Biochemist: The target is a bacterial 2-amino-3-carboxymuconate-6-semialdehyde decarboxylase, possibly just one domain of it, and the design is a 64-residue minibinder.

The target sequence is: MKVRIQLFISTMVVMMRSGRCLPPSSALFISTHVIRSRPERQVYQGHPWLLGSAWAFGVETATHALRLMGSGLFDRHPDLQLVLGHLGEGLPALIWRIDHRVENEPRGYPCSHSFQHYFSHNFHVTTSGNFRSSALQVALQELGIERIMFSTDFPFEEMQWASDWFDTLPLSENDKLKISRHNALNLFNLPH

The starting design is: MRLLSEKEAKELARQVFSQMEQLKDLNPDDFKIEAYEDEESNLYVIIVKDKDGEILFVIVFQIQ

Computed backbone of the complex, before any changes:
């Protein structure tokens, strides 16, 4: 089998590798940017600006995360941690509703726990690509402060916007330090 | 998800590591590797462990 990879590992991985040997213990990364090669998906026809990173990638990444949660992967590997960019690809705002519907209509849902359980126990999110205070507040509420990490996507302009946005957040300096530094160090077992 | 055989997992990891700049210098034979396939979506999970079984990192990707 010849594998063609369209996987982009988050800028978190890049930050860890500056001056460090890969891989760190028990740290796990996921950031998928799947370039859809099938623009013929009918829901996007006539609206090509929705393809790619504006909308379609986030929907697909969130769907893949939900497929992993519903696959039993985290029952087999309860300590496995995955990282989602974009403050969780919309999942913080959606995860309760998804569970609500699955509880009412399970359709063979096979896992030991709810999607809320897996999302809050097996995922971390980063700010990469989503420098919006309201999205951050939803993620804080759903995941708690210790599962949120500051990150930016490449290129340079996003870095400046992200830093300016982050510096102005109405959070305590301790909370900003958790998001900007400590949470990543703890997840990746790095020295403080 | 289907658990791949050890042979399948190592071969998949070899191909994936060689295509990723951050991983190209790693030799899959130095690690314990488990891999899973979601055939319906062509989604794959590679779990890379040290020799003691501790998870070092995971790669999630889709094959076109």
């Amino acid at each position: 089998m010849k594998v063609r990879i369209q996987l982009f590992i988050s800028t978190m991985v890049v930050m860890m590798r500056s001056g460090r040997c890969l891989p760190p213990s028990s740290a796990l990364f996921i950031s998928t940017h799947v370039i859809r090669s099938r623009p013929e998906r009918q829901v996007y026809q006539g609206h090509p600006w929705l393809l790619g990173s504006a909308w379609a990638f986030g929907v697909e990444t969130a769907t893949h995360a939900l497929r992993l949660m519903g696959s039993g992967l985290f029952d087999r590997h309860p300590d496995l941690q995955l990282v989602l960019g974009h403050l969780g690809e919309g999942l913080p705002a959606l995860i309760w509703r998804i569970d609500h519907r699955v509880e009412n209509e399970p359709r063979g849902y096979p896992c030991s726990h709810s999607f809320q359980h897996y999302f809050s126990h097996n995922f971390h999110v980063t700010t990469s690509g989503n420098f919006r205070s309201s999205a951050l507040q939803v993620a804080l509420q759903e995941l708690g402060i210790e599962r949120i990490m500051f990150s930016t996507d490449f290129p340079f302009e996003e870095m400046q916007w992200a830093s300016d946005w982050f510096d102005t957040l109405p959070l305590s300096e301790n909370d900003k330090l958790k998001i900007s530094r400590h949470n990543a160090l703890n997840l990746f077992n790095l020295p403080h | 998800m289907r658990l791949l055989s050890e042979k399948e997992a190592k071969e998949l990891a070899r191909q994936v590591f060689s295509q990723m700049e951050q991983l190209k210098d790693l030799n899959p034979d130095d690690f314990k590797i488990e891999a899973y396939e979601d055939e319906e979506s062509n989604l794959y999970v590679i779990i890379v462990k040290d020799k003691d079984g501790e998870i070092l990192f995971v790669i999630v990707f889709q094959i076109q």

How does the binder sit?

Structural biologist: All structures and effects here come from computation, not from experiment. The binder engages largely through its three strands and nearby loops. On strand 1, Y36 lies against target L73 and hydrogen-bonds to target H77, while D38 and nearby E40 form salt bridges with target R67. Strand 2 sets L43 against target H64 and L68, and I47 against target H77. Strand 3 meets target V3, I5, L7, H64 and L80, and helix 1 hydrogen-bonds to the target's N-terminal backbone.

Biochemist: Each variant is compared with the best design so far, the parent sequence. What does M20I, in a binder loop, do?

Structural biologist: It is predicted to be tolerated. M20 rests against target I9, whereas the shorter, branched isoleucine finds no stable partner and the pose shifts. That contact appears dispensable, but without a gain the change is not kept.

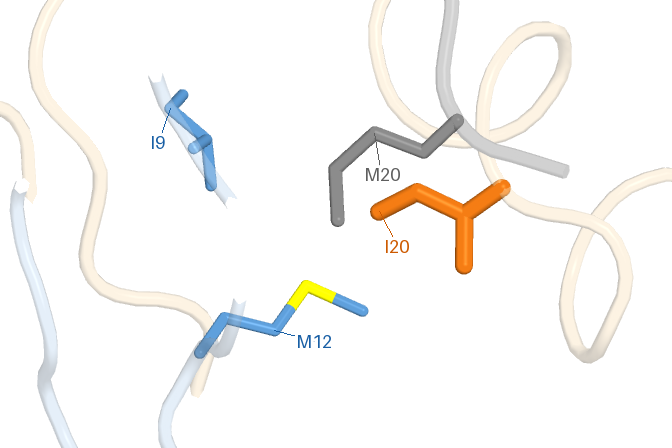
M20I is shown with the old side chain in gray, the new one in orange, and target I9 and M12 in blue. These views use one predicted model apiece and draw its polar contacts as dashes; the text follows the consensus of the predictions, so the two can differ.

Biochemist: What about I59L, on strand 3?

Structural biologist: The variant ranks about level, so the parent sequence stays. I59 has no consistent target contact, and leucine only grazes target F29. Binder V60 gains a contact with target L82, without a net benefit.

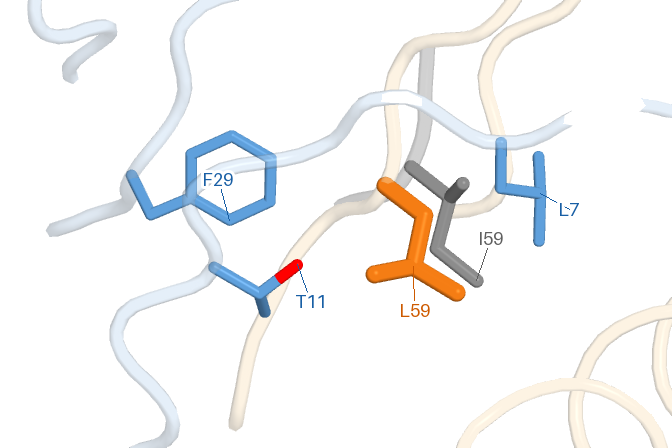
I59L is shown with target L7, T11 and F29.

Biochemist: And the same swap further along the strand, I63L?

Structural biologist: Predicted affinity is essentially unchanged, and I63 stays. Both isomers lie against target V3, which suggests that this hydrophobic contact is indifferent to where the side chain branches.

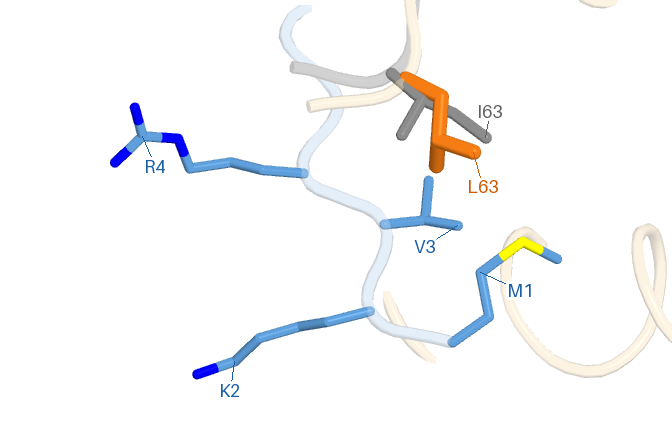
I63L is shown with target M1, K2, V3 and R4.

Biochemist: How does I55V, in the loop before strand 3, fare?

Structural biologist: It is predicted to be neutral and is not adopted. I55 brushes target S25, S26 and H77. With the smaller valine the binder repositions and brushes target L80 instead, trading one marginal arrangement for another.

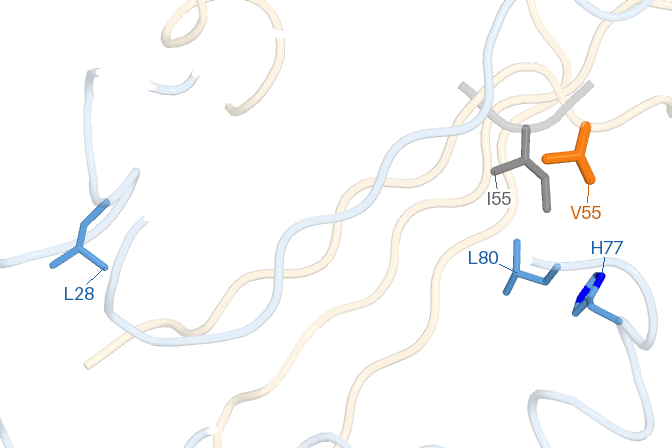
I55V is shown with target L28, H77 and L80.

Biochemist: What happens with V58A and I59V together, on strand 3?

Structural biologist: The pair is predicted to improve binding, and both enter the parent sequence. V58 lies against target L80, whereas A58 meets target F29 and makes a backbone-to-backbone hydrogen bond with target I30. Binder position 59 goes from no stable contact to a light touch on target T32, and binder I55 now covers target L80. Smaller side chains may let the strand approach closely enough for the backbones to pair, but neither change can be credited alone.

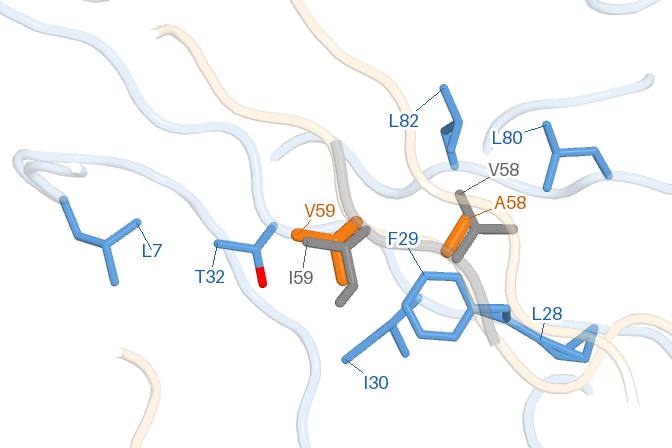
V58A and I59V are shown with target residues including F29, I30, T32 and L80.

Biochemist: What does E34V do on strand 1?

Structural biologist: Predicted affinity rises, and V34 is carried forward. The glutamate hydrogen-bonds to target H77, which valine hardly reaches. The pose adjusts and brings binder I47 onto target L80, although binder S41 loses a hydrogen bond to target R67 and binder V60 leaves target L68. An uncharged, strand-favoring residue may help the sheet settle against this largely nonpolar patch, but the mixed contacts do not fully explain the gain.

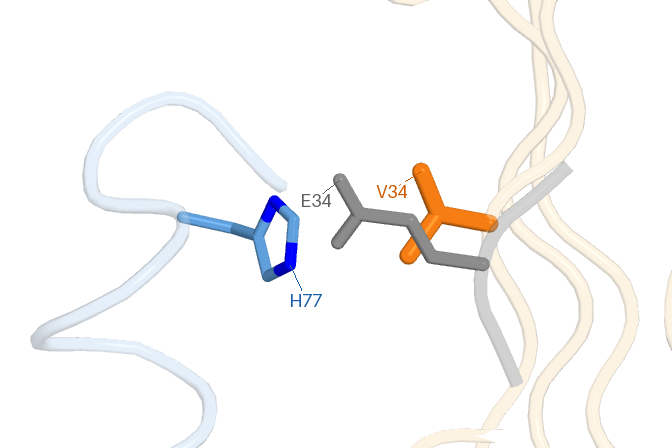
E34V is shown with target H77.

Biochemist: And V60L, on strand 3?

Structural biologist: This variant ranks lower, so V60 stays. Valine sits against target L82, while the longer leucine reaches target L68 in an altered pose. Binder Q64 picks up target I35, but binder I47 loses target L80. The extra bulk may push the sheet out of a better fit.

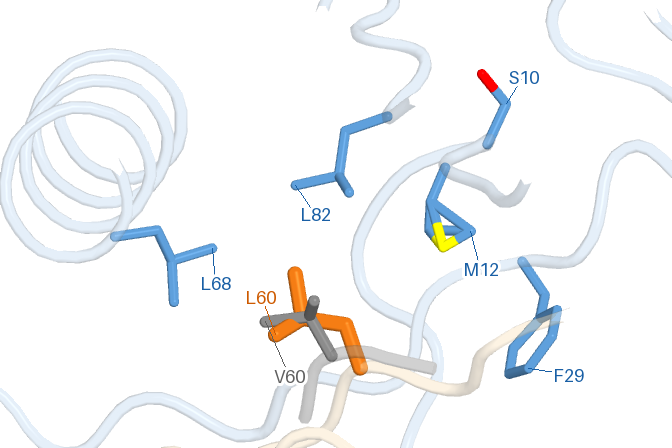
V60L is shown with target S10, M12, F29, L68 and L82.

Biochemist: What is the effect of L43A, on strand 2?

Structural biologist: It is predicted to be severely damaging and is rejected. L43 nestles against H64 and L68, one turn apart on a target helix, and alanine holds neither. A new contact between binder Q62 and target V34 does not compensate. The leucine probably buries a piece of helix surface that a lone methyl group cannot cover.

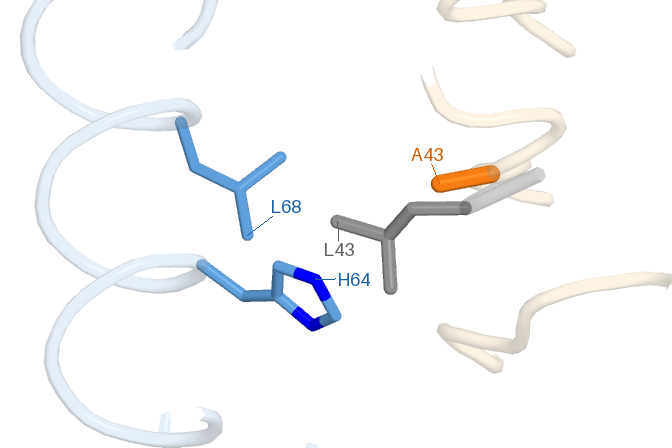
L43A is shown with target H64 and L68.

Biochemist: What about L26A, in a loop?

Structural biologist: Predicted affinity hardly moves, and the parent sequence is retained. L26 only skims target L22, and alanine has no lasting contact as the pose shifts. This leucine seems to bury little at the interface, so there is little to lose.

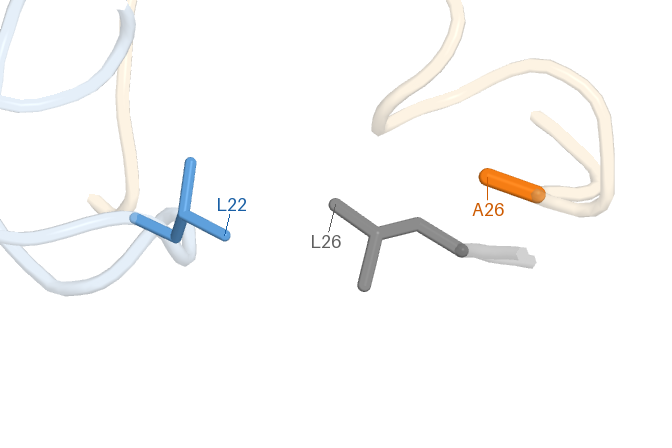
L26A is shown with target L22.

Biochemist: How does L56Q, on strand 3, compare?

Structural biologist: It ranks about the same and is not kept. L56 has just a glancing contact with target V14, and glutamine has no regular partner. A polar group is presumably acceptable because the position lies at the fringe of the interface.

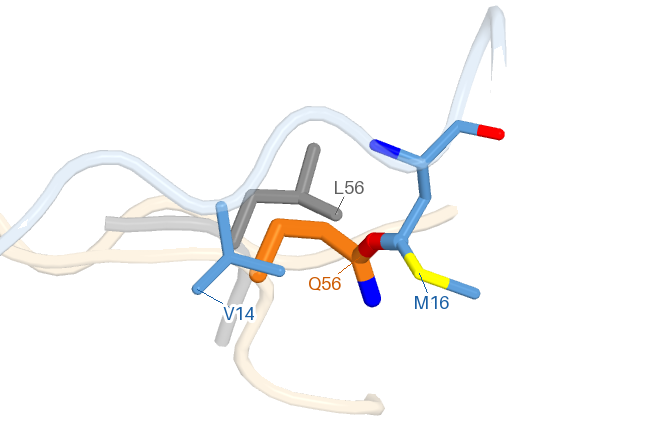
L56Q is shown with target V14 and M16.

Biochemist: Back at binder position 26, what does L26F do?

Structural biologist: It is predicted to be tolerated, with no advantage, so L26 remains. A faint contact with target L22 becomes a faint one with target P23. As the binder moves, its V60 gains target L68 and its I47 loses target L80. Neither a small side chain nor an aromatic one finds much to grip here.

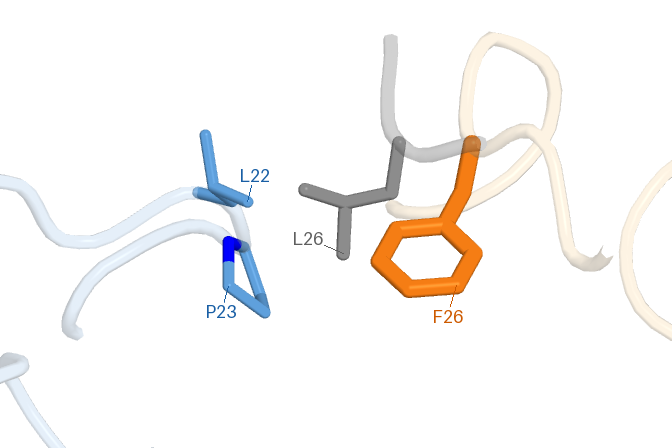
L26F is shown with target L22 and P23.

Biochemist: And D38N, on strand 1?

Structural biologist: Predicted affinity falls sharply, and D38 stays. Aspartate forms a salt bridge with target R67, and asparagine keeps nearly the same shape without the charge. The variant cannot be placed reliably on the target, so its contacts are unknown, but so small a change points to the charge pairing as an anchor.

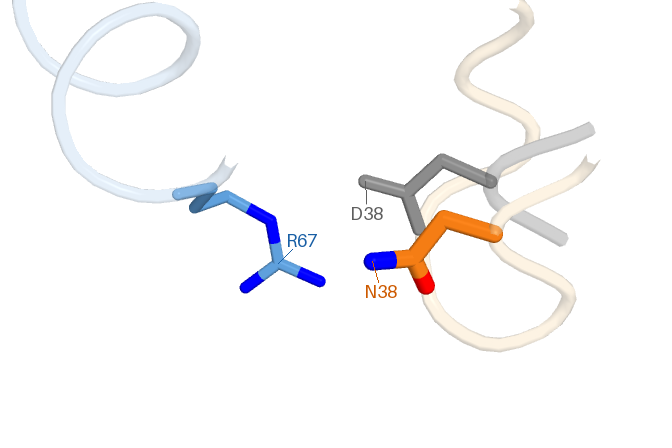
D38N is shown with target R67.

Biochemist: What does Q64T do at the binder's C-terminus?

Structural biologist: The ranking is much the same, and the change is left out. Glutamine lightly touches target H33 and R36, while threonine skims target Q6, F8 and I35. The pose moves and binder V60 gains target L68, but the tail looks loosely engaged either way.

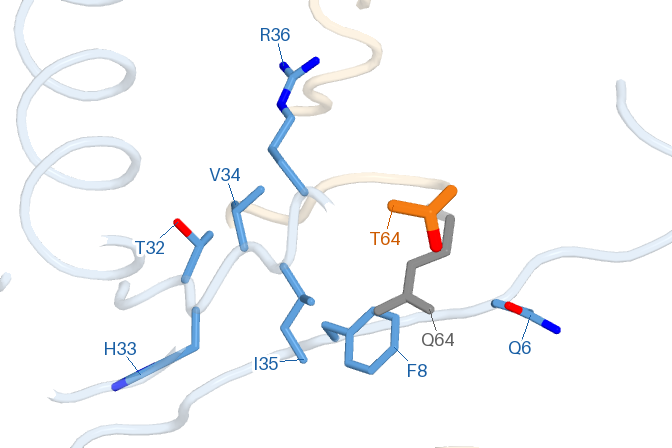
Q64T is shown with target residues including Q6, F8, H33, I35 and R36.

Biochemist: What about Y36A, on strand 1?

Structural biologist: It is predicted to impair binding greatly and is discarded. In the parent sequence, Y36 lies against target L73, R76 and H77 and hydrogen-bonds to R76 and H77. With alanine, no dependable binding arrangement emerges. Tyrosine plausibly suits this mixed patch by offering both a broad ring and a polar hydroxyl, though removing them together cannot show which matters more.

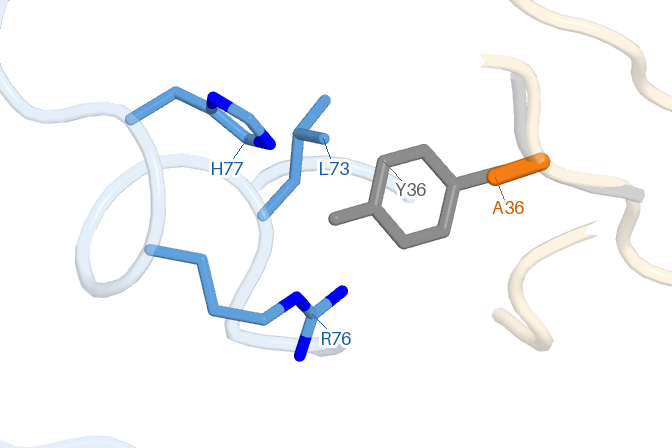
Y36A is shown laid onto the parent sequence's pose, with target L73, R76 and H77.

Biochemist: How does S41V, in the loop between strands 1 and 2, fare?

Structural biologist: It is predicted to be advantageous and joins the parent sequence. Serine only grazes target H64 and R67, whereas valine settles against R67. The pose shifts, and binder V60 gains target I9. Arginine has a hydrocarbon stem below its charged tip, so valine may cover the stem while leaving the tip to binder D38.

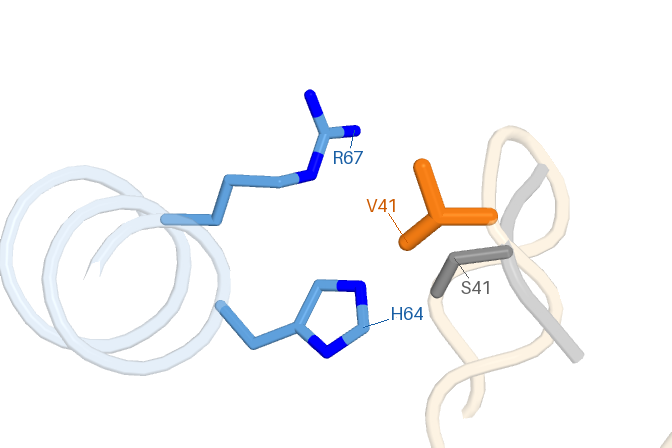
S41V is shown with target H64 and R67.

Biochemist: And the loop change M20L?

Structural biologist: It ranks alongside the parent sequence, which keeps M20. In this background methionine only brushes target L7 and M12. Leucine rests against target I9, but the pose moves and binder V60 loses that same residue, so the gain and loss may cancel.

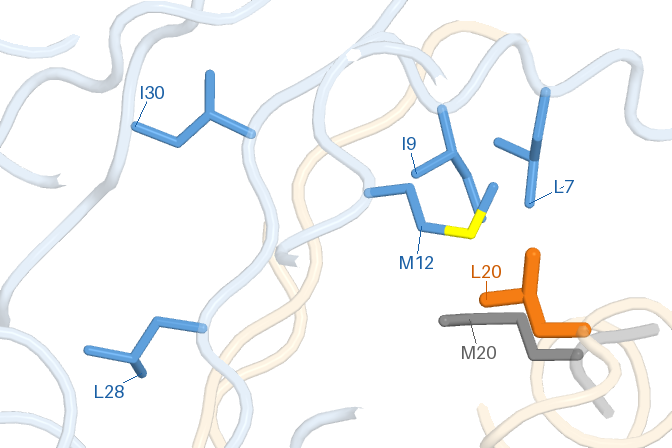
M20L is shown with target L7, I9, M12, L28 and I30.

Biochemist: Which design ranks highest overall?

Structural biologist: The one carrying E34V, S41V, V58A and I59V. It ranks far above the start, and its interface is predicted with confidence.

Its sequence is: MRLLSEKEAKELARQVFSQMEQLKDLNPDDFKIVAYEDEEVNLYVIIVKDKDGEILFAVVFQIQ

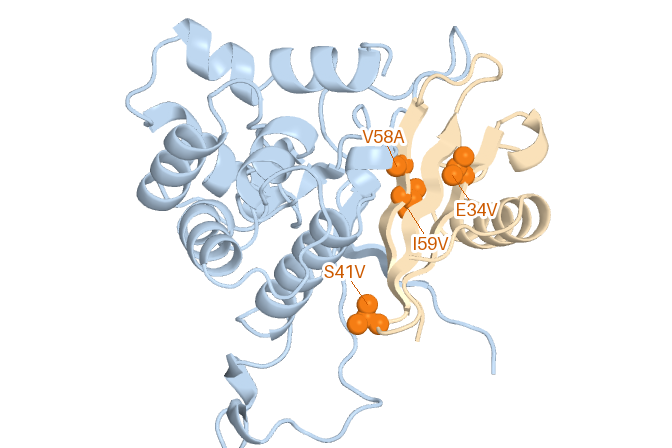
The final complex is shown with the target in pale blue, the binder in pale orange, and side chains that differ from the start as orange spheres.

Biochemist: What does this target want from a binder?

Structural biologist: The predictions favor a sheet that covers the target from H64 to L82, with three binder positions as its clearest anchors. They call for tyrosine at 36 against target L73 and H77, a negative charge at 38 facing target R67, and a leucine-sized hydrophobic side chain at 43 over target H64 and L68.

In the final model, nonpolar binder residues extend this surface: M1 meets target L68 and S71, V45 meets target L73, I47 and I55 share target L80, V59 meets target L7, and V60 lies among target F8, I9, L68 and L82. Binder D25 adds a salt bridge to target R17, though no variant tests it.

Around the anchors, the predictions favor compact nonpolar side chains: valine at binder positions 34, 41 and 60, and A58 with V59 as a pair, although the backbone bond from A58 is not among the final model's main contacts. The changes tried at binder positions 20, 26, 55, 56, 63 and 64 make little difference. What the predictions disfavor is enlarging V60 to leucine and, above all, neutralizing D38 or cutting Y36 or L43 down to alanine.